Target, the 3'-5' exonuclease domain-containing protein from Triticum: MAEASWSNSPPSAKHHQGEASGKEPLVVDDDVLVPGQKQDYTVPLMVDIHPKKEKLDVLCTSNPDEADKRIREIRRRLGGMLSRSIGVDVEYTREDKPPQMAAVLQLCVEDLVLVYHISAATKWPKELRPLLREKKLYTFVGFSIGGDKEKLKLSGLEINPDKYVDMQRKWRVPNNGKKWQALAEFAASLIHPSYKEMKQKINKKLDHKLWGDSPLPNNLIEYAAKDAYITYEACKKIEIVKEGLKYWQEANDHWDDPYYWGY
Starting binder, a minibinder of 82 residues: MEKKKVHVIFKVNEDGTVNAVLRVKKGDKERVFRLEDITKEIFINILKDIKGDYEVELSVDSEEEKDIEFKKEILRKVFGLN

Co-folded model of the target and the binder:
């Protein structure tokens, strides 16, 4: 059966005859990212995370076919789930060379991670934009996503805004209603307390000027993958907590309802 | 006027996370809620939230040292007991 991905960029075939301002070029191939860049790369890694967890299965790539393979794996994994959340994080190009763009996009479902190196890519994967633009099936979760949304839009990889959720805005600490101020706090609260210190120490040792440079060193690949995993896993854990609290609140709200208690 | 009651049973896992069962009781009826692999911090915050509306009975699932130690921590941090 041929692949049914017709949602891969309709603009590549689009022409129009209306008034041309002289700025609207004839579109030759929308899927080309960086003309003239000749080499892509792929780095598979098994990454340790949290002492009790199995390793993350990380694929860092700028190759469109390798990215599509991992995206299809992610879709297969999601197909077996009731809650189809995808953890998302973005790394940016150098701040001192504006405009700052999305350099790396990370997608995580369970132990599967794609680290897609946008800055090193020469051609869009066929499956990437249809995944990000999906209207119904998936929820993309990030933490403090305002900058990420902007950078992805500028880079041609906008995630459907109706399906892209900011965990910092959506969830609050049980009991006190406070907002988690940082991803490290969110992860420390929900996954393991060591994340509060670990992210600060790791971040100090990384050269964040390299996100635009190819190939990424392994320590940046590991960092990027861990951020997406932390976002995904913390989302899953808080969903469990919030669902549990709803049941407690339901009992409280229906305390005097004999139907609720089965009388 | 009888205060609402909940029985919270927990176990500290080998990795330091907590599994818990919350039994909300009304007369001879109950509803059971389960939490798995949550951090001690979140569990403490959940208990602080629950105690505002419920009288909490707190038990350990086993009598291992880590469970007893954490029970003492909860009694101190949530209920103000030494």
């Amino acid at each position: 059966m041929a692949e049914a991905s017709w949602s891969n960029s309709p603009p590549s075939a689009k022409h129009h005859q209306g008034e041309a301002s002289g700025k609207e070029p004839l579109v030759v191939d929308d899927d080309v990212l960086v003309p003239g860049q000749k080499q892509d790369y792929t780095v598979p890694l098994m990454v340790d995370i949290h002492p009790k967890k199995e390793k993350l299965d990380v694929l860092c790539t700028s190759n469109p076919d390798e990215a599509d393979k991992r995206i299809r794996e992610i879709r297969r994994r999601l197909g077996g789930m009731l809650s189809r959340s995808i953890g998302v994080d973005v790394e940016y190009t150098r701040e001192d060379k504006p405009p700052q763009m999305a350099a790396v996009l990370q997608l995580c479902v369970e132990d599967l991670v794609l680290v897609y190196h946008i800055s090193a890519a020469t051609k869009w994967p066929k499956e990437l934009r249809p995944l990000l633009r999906e209207k119904k099936l998936y929820t993309f979760v990030g933490f403090s996503i305002g900058g990420d949304k902007e950078k992805l839009k500028l880079s041609g990889l906008e995630i459907n805004p109706d399906k892209y959720v900011d965990m910092q805005r959506k969830w609050r600490v049980p009991n006190n209603g406070k907002k988690w101020q940082a991803l490290a706090e969110f992860a420390a609260s929900l996954i393991h307390p060591s994340y509060k210190e670990m992210k600060q120490k790791i971040n100090k040792k990384l050269d964040h000027k390299l996100w635009g440079d190819s190939p990424l060193p392994n320590n940046l690949i590991e960092y990027a993958a861990k951020d997406a995993y932390i976002t995904y896993e913390a989302c899953k854990k808080i969903e469990i907590v919030k669902e549990g609290l709803k049941y407690w609140q339901e009992a409280n709200d229906h305390w005097d309802d004999p139907y609720y208690w089965g009388y | 006027m009888e205060k609402k009651k909940v029985h919270v049973i927990f176990k500290v896992n080998e990795d330091g996370t907590v599994n818990a069962v919350l039994r909300v009781k009304k007369g001879d009826k109950e509803r059971v809620f389960r939490l798995e692999d949550i951090t001690k911090e979140i569990f403490i915050n959940i208990l602080k939230d629950i105690k505002g509306d419920y009288e909490v009975e707190l038990s350990v699932d086993s009598e291992e040292e880590k469970d007893i130690e954490f029970k003492k921590e909860i009694l101190r941090k949530v209920f103000g007991l030494n």

The target sequence may be one domain of a larger protein. Every structure and every binding outcome described here was computed by a structure prediction model; nothing was measured.

The site on the target is largely helical and rich in hydrophobic side chains. One part is a short segment around S189, L190 and I191. Another is a longer helical stretch that includes V241, L245, W248 and N252. Beyond it, near the end of the chain, lie W255, D256, W261 and Y263. Charged and polar groups sit among the greasy ones, so a binder has to satisfy both.

The starting binder met this surface with strands 2 and 3, helix 1 and nearby loops. From helix 1, I42 and I46 packed on V241, while I50 and D53 lay against W248. F33 on strand 3 also packed on W248, and T39 used its side chain to hydrogen-bond to the backbone of S189. K4, K26 and R31 covered the region from N252 to the chain end. This design was the first lead.

## Step 1: E30R and Y54E

E30R, on strand 3, and Y54E, in a loop after helix 1, were made together. Once both were adopted, the binder was predicted to bind the target much more loosely, so neither was kept. E30 had made only slight contact with the target's W261, whereas Y54 had packed on W248 and N252. With the edits in place, the model gave no reliable arrangement of the complex. Replacing an aromatic ring with a charged chain beside W248 probably hurt, but the pair was not separated, so E30R may share the blame.

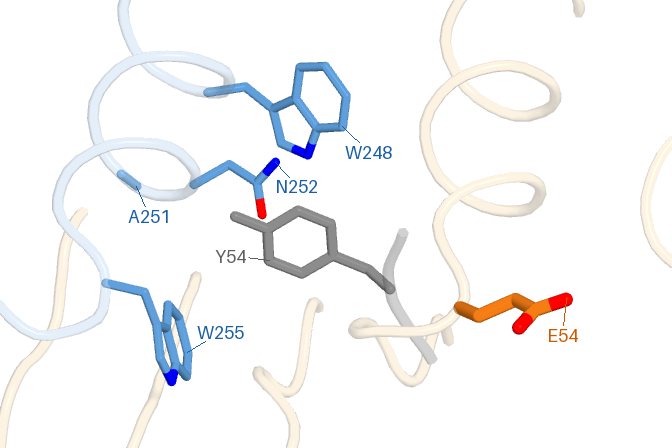
Close-up of Y54E laid onto the earlier design's pose, with the old side chain in gray, the new one in orange and target residues W248, A251, N252 and W255 in blue. These views use one predicted model apiece and draw its polar contacts as dashes; only those that persist from model to model count as bonds in the text.

## Step 2: K4Y

K4 sits in a loop near the start of the binder, and here it became tyrosine. Applied to the current lead, K4→Y strongly disfavored binding in the prediction, and the lead stayed as it was. The lysine had hydrogen-bonded to the target's N252 and packed on W255. No dependable contacts could be read for the tyrosine, because the predicted complex was uncertain. A plausible reason is that this spot suits a flexible polar chain better than a bulky ring.

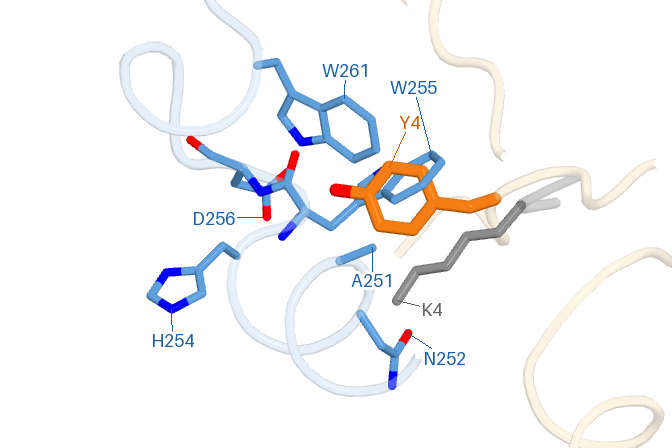
Close-up of K4Y laid onto the earlier design's pose, with target residues A251, N252, H254, W255, D256 and W261.

## Step 3: K26T

K26, on strand 2, was changed to threonine. The K26→T variant behaved as a compromised binder in the prediction, a plain loss, and was dropped. K26 had been a busy residue: its side chain formed a salt bridge with D256, hydrogen-bonded to the backbone of W255 and packed on W255 and W261. Its own backbone also hydrogen-bonded to Y263. Threonine is short and uncharged, so it cannot replace the salt bridge, which probably contributed to the loss. The model offered no trustworthy pose from which to check the other contacts.

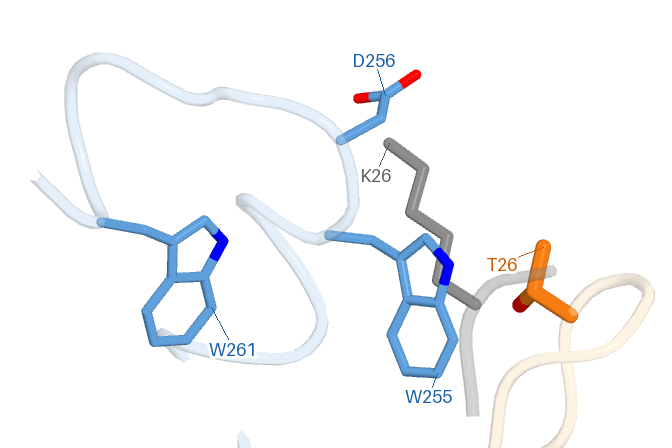
Close-up of K26T, with target residues W255, D256 and W261.

## Step 4: R31E and Y54L

This step joined R31→E on strand 3 with Y54→L in the loop after helix 1. Once the two edits were introduced, the predicted interaction between binder and target weakened greatly, and the current lead was retained. R31 had hydrogen-bonded to Y260, both to its side chain and to its backbone, and had packed on Y260 and W261. Y54 had packed on W248 and N252. Neither new residue could be placed with confidence. Reversing the charge at position 31 may have cost the contacts with Y260, but losing the tyrosine could matter just as much, and the step cannot tell them apart.

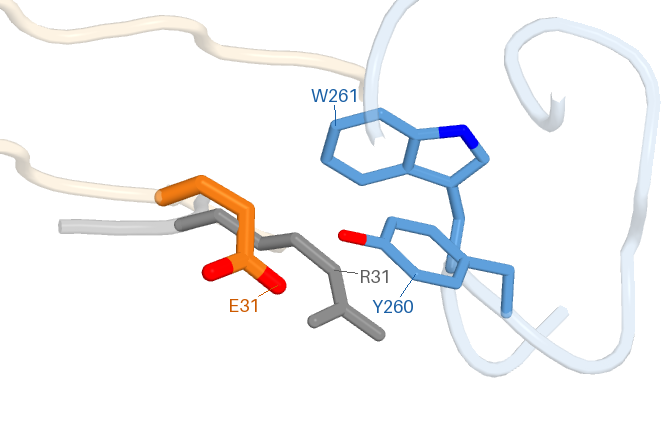
Close-up of R31E, with target residues Y260 and W261.

## Step 5: I42F

I42 lies on helix 1, facing the target's hydrophobic patch. I42→F was likely a setback, plain in size by the prediction, and was not carried forward. The isoleucine had packed on L190 and V241. Phenylalanine is also hydrophobic, so greasiness alone does not account for the result; its larger ring may simply have been too big for the space. The model did not return a clear enough pose to confirm that.

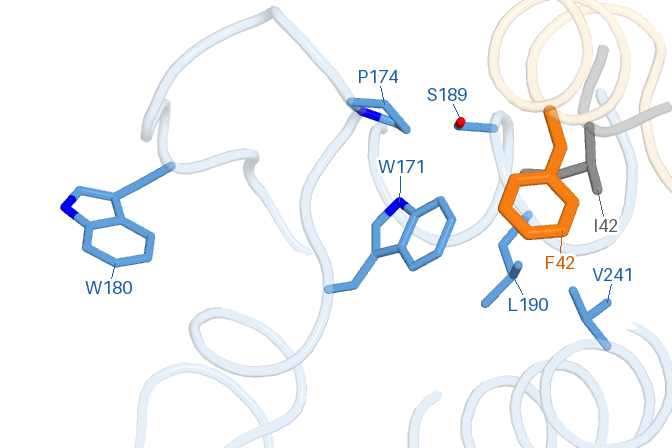
Close-up of I42F, with target residues W171, P174, W180, S189, L190 and V241.

## Step 6: K4G

Position 4 was edited again, this time to glycine. Once K4→G was adopted, the binder was predicted to bind the target much more loosely, and the lead was unchanged. Glycine has no side chain to replace the hydrogen bond to N252 or the packing on W255, which is the likeliest reason for the drop. The complex again lacked a confident arrangement, so any wider disturbance remains unseen.

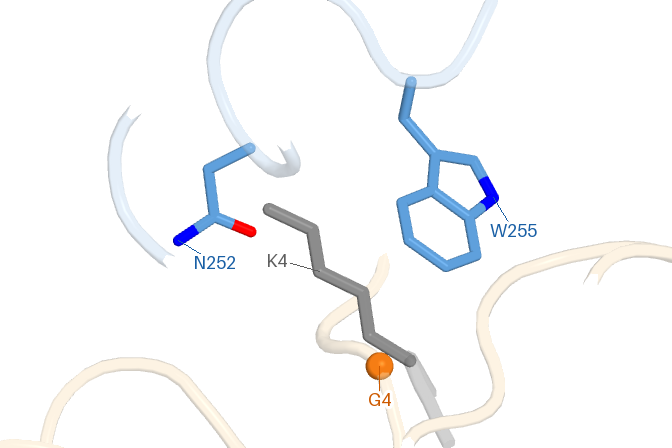
Close-up of K4G, with target residues N252 and W255.

## Step 7: L35R and E41K

L35→R on strand 3 was paired with E41→K on helix 1. Applied to the current lead, the pair strongly disfavored binding in the prediction and was set aside. L35 had only grazed the target's I240 and V241, while E41 had packed on S189. No reliable new contacts emerged for either residue. A positive charge next to I240 and V241 is a poor match for a hydrophobic surface, but E41K changed a charge as well, and the loss cannot be assigned to one edit.

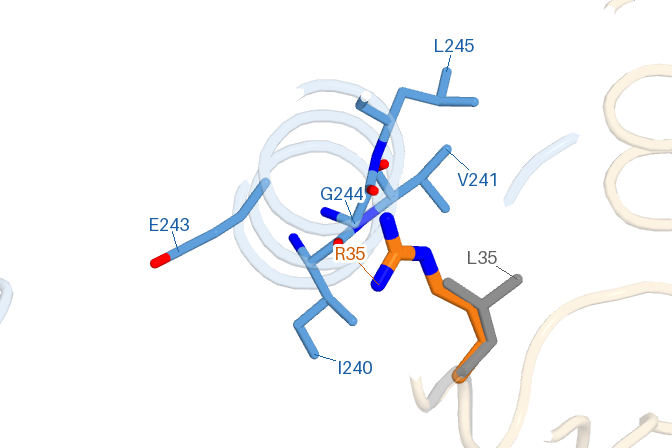
Close-up of L35R laid onto the earlier design's pose, with target residues I240, V241, E243, G244 and L245.

## Step 8: D28N

D28, in the loop between strands 2 and 3, was changed to asparagine. The D28→N variant behaved as a binder roughly equivalent to the current lead in the prediction, and the lead was kept. The aspartate had hydrogen-bonded to Y263; the asparagine made only a glancing contact with it. Elsewhere, D15 came to pack on P51, and F33 moved its packing from W248 to E243. Since the hydrogen bond vanished at no clear cost, it probably contributed little.

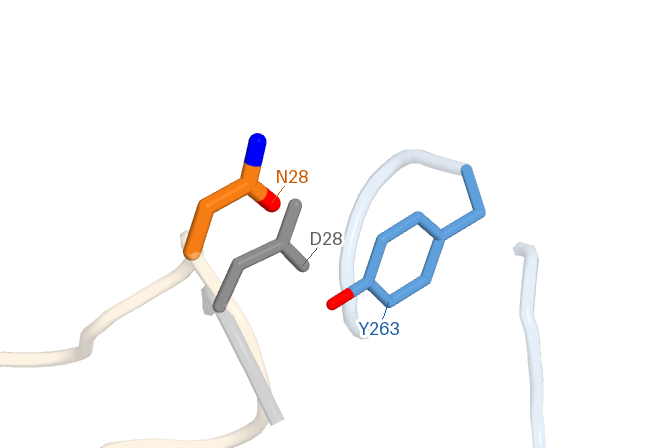
Close-up of D28N, with target residue Y263.

## Step 9: R31Q and F33L

Two strand 3 residues changed together, R31→Q and F33→L. Once they were introduced, the predicted interaction between binder and target strengthened greatly, and this design became the current lead. The whole pose shifted. R31 had held Y260 and W261; Q31 instead packed on W255, and its backbone hydrogen-bonded to W248. F33 had packed on Y247 and W248, while L33 packed on L245 and W248. Around them, K4 packed on N252, V6 reached W248 and D15 hydrogen-bonded to H192, though K26 lost its hydrogen bond to the backbone of W255. The smaller leucine may have let the strand settle differently against W248, but the edits came as a pair and the credit stays shared.

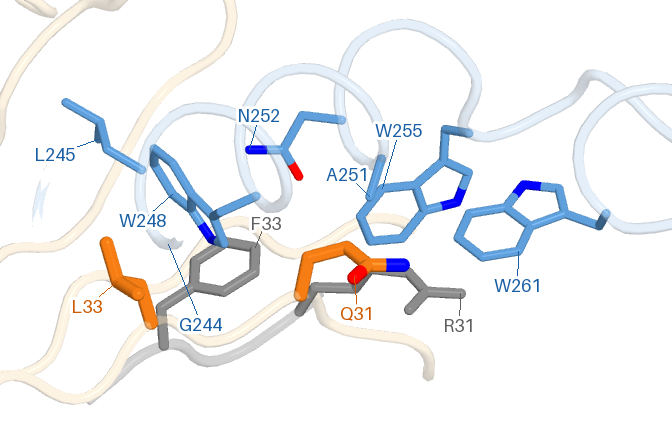
Close-up of R31Q and F33L, with the old binder laid onto the new pose and target residues G244, L245, W248, A251, N252, W255 and W261.

## Step 10: K48Q

K48, on helix 1, became glutamine. K48→Q was likely an improvement, a plain one in the prediction, and it was added to the current lead. Neither the lysine in that lead nor the new glutamine made a lasting contact with the target. The differences appeared elsewhere: T17 packed on P193 and Y54 packed on Q249. Those extra contacts accompany the gain, but they do not show how an edit at position 48 produced it.

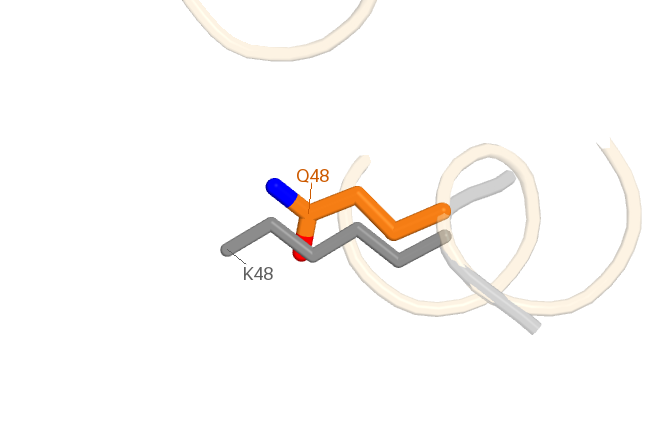
Close-up of K48Q, where no target residue is close enough to be drawn.

## Step 11: K4E and I42L

K4→E in the first loop was combined with I42→L on helix 1. Once both were adopted, the binder was predicted to bind the target about as before, so the lead did not change. K4 had packed on N252 and formed a salt bridge with D253; E4 made only light contact with N252. I42 had packed on L190 and V241, and L42 packed on W171 and V241. K26 gave up its salt bridge with D256 but gained packing on N252 and a hydrogen bond to that residue's backbone. These new K26 contacts may have offset what was lost at position 4.

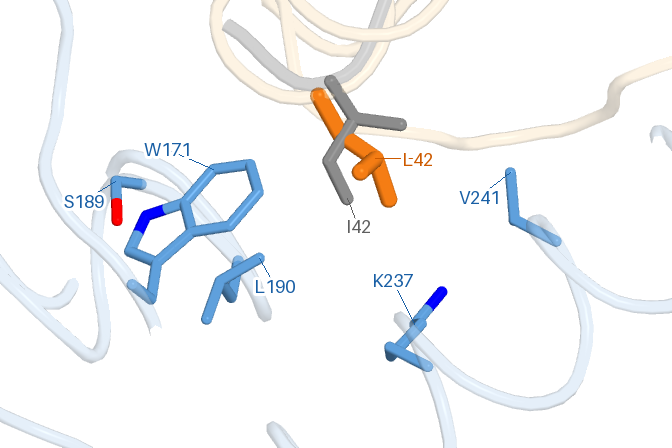
Close-up of I42L, with target residues W171, S189, L190, K237 and V241.

## Step 12: K26R and E41D

K26→R on strand 2 was tried with E41→D on helix 1. Applied to the current lead, the pair was close to binding-neutral in the prediction and was not kept. R26 preserved both the packing on W255 and the salt bridge with D256, as expected when one positive chain replaces another. D41 kept the packing on S189, added a hydrogen bond to it and also touched P174. T17, however, lost its packing on P193.

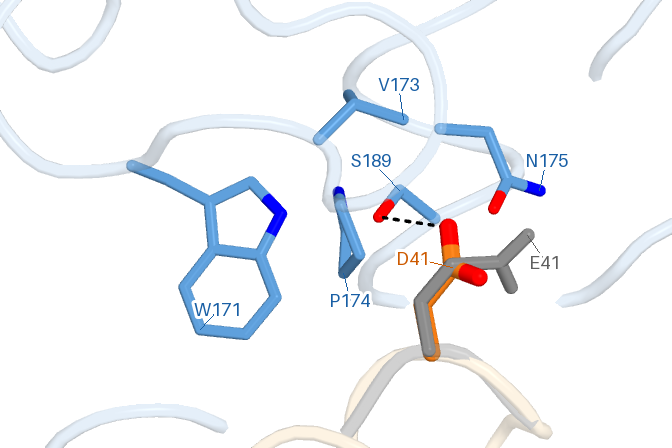
Close-up of E41D, with target residues W171, V173, P174, N175 and S189.

## Step 13: E41D

The same helix 1 edit, E41→D, was now made alone, with K26 left as lysine. This variant behaved as an improved binder in the prediction, by a plain margin, and became the current lead. E41 had only packed on S189; D41 packed there and hydrogen-bonded to it as well. I42 also gained packing on I238. The shorter acid probably suits the polar S189 better at this distance.

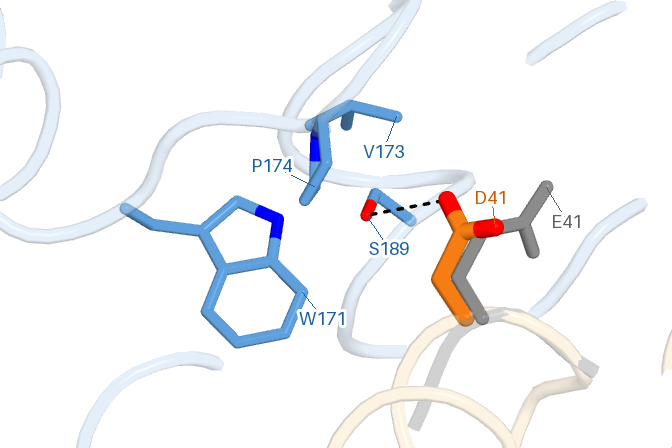
Close-up of E41D, with target residues W171, V173, P174 and S189.

## Step 14: N45D

N45, one turn further along helix 1, was changed to aspartate. Once N45→D was introduced, the predicted interaction persisted nearly unaltered, and the lead stayed in place. Both residues packed on W171. The asparagine's hydrogen bond to K242 became a salt bridge with the same lysine. Because D49 already paired with K242, a second negative charge may have added little.

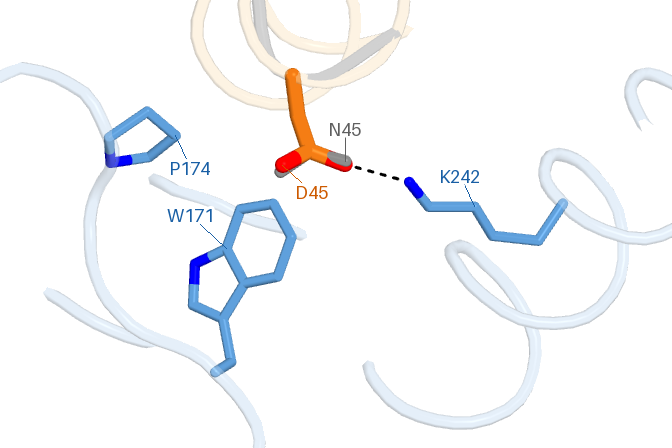
Close-up of N45D, with target residues W171, P174 and K242.

## Step 15: D15E

D15 sits in the loop before strand 2, and here it became glutamate. D15→E was likely a setback, plain in the prediction, and was rejected. The aspartate had packed on H192 and hydrogen-bonded to it; the glutamate kept only the packing. Further away, N45 and D49 both lost their contacts with K242, and I42 traded I238 for W171. The extra length of glutamate may have spoiled the hydrogen bond, though the distant losses could also matter.

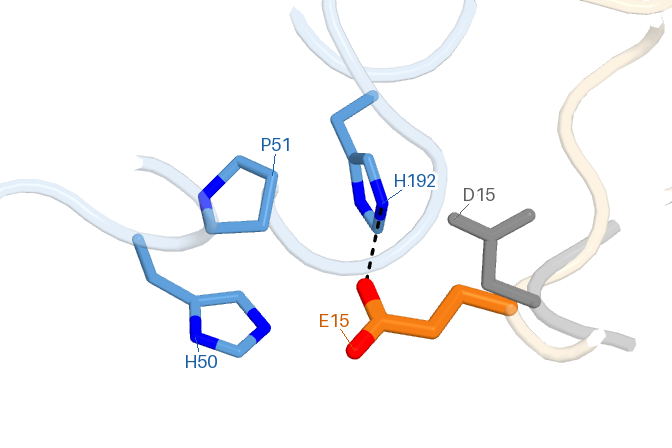
Close-up of D15E, with target residues H50, P51 and H192.

## Step 16: L22F

L22, on strand 2, was changed to phenylalanine. Once L22→F was adopted, the binder was predicted to bind the target more loosely, a plain loss, and the current lead stood. Both side chains packed on W248, so the direct contact does not explain the result. As in the previous step, N45 and D49 lost K242, and I42 moved from I238 to W171. The bulkier ring may have disturbed the fit of the helix.

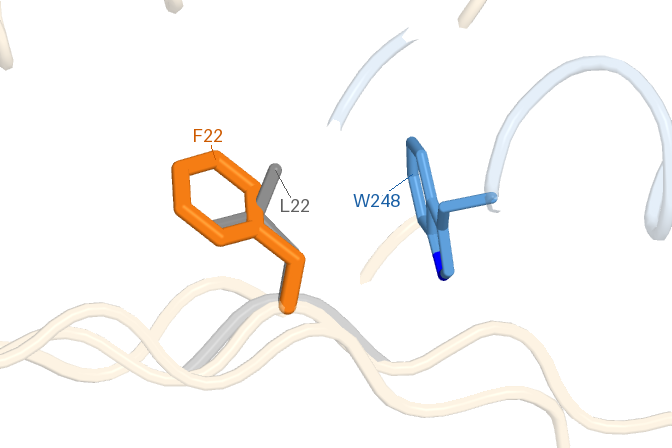
Close-up of L22F, with target residue W248.

## The final design and what this target wants

The best design carried R31Q, F33L, K48Q and E41D, and was predicted to bind far better than the starting one: MEKKKVHVIFKVNEDGTVNAVLRVKKGDKEQVLRLEDITKDIFINILQDIKGDYEVELSVDSEEEKDIEFKKEILRKVFGLN

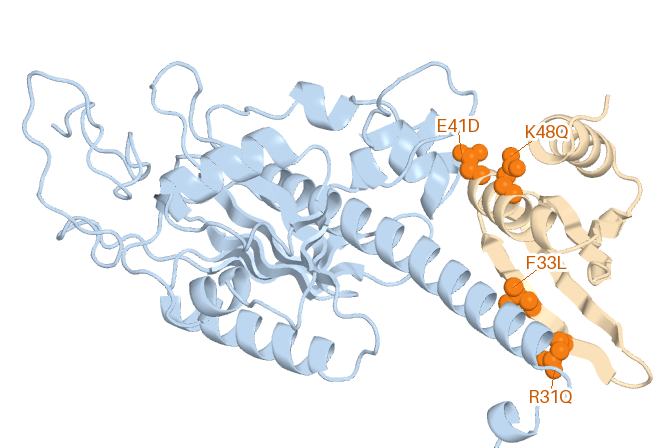
The whole final complex, with the target in pale blue, the binder in pale orange and the side chains that differ from the start as orange spheres.

The predictions favor a hydrophobic core of moderate size, ringed by well-placed polar groups. On helix 1, I42 and I46 cover V241 and its neighbors. Position 42 tolerated leucine, in a paired edit, but not phenylalanine. On the strands, V6, L22, V24 and L33 gather around W248, where phenylalanine at position 22 was a loss. Leucine at 33 belonged to the most helpful step, though always alongside Q31.

Among the polar positions, a short acid is favored at 41, against S189, and at 15, against H192. Position 26 wants a positive charge facing D256: threonine was worse, while arginine kept the salt bridge but did no better in its paired test. N45 and D49 both engage K242, and either asparagine or aspartate served at 45. Position 4 seems to need a flexible polar chain near N252, since tyrosine and glycine were both poor, while glutamate passed only in a later lead and alongside I42L.

Some advice is less certain. Keeping Y54 against W248 looks prudent, but both of its replacements were tested with other edits. The same doubt covers the charge reversals at 31 and 41 and the arginine at 35. The benefit of glutamine at 48 is predicted but unexplained by its contacts. Overall, the things to avoid are oversized rings in the packed core, charges facing its greasy surface, and the loss of polar partners for S189, H192 and D256.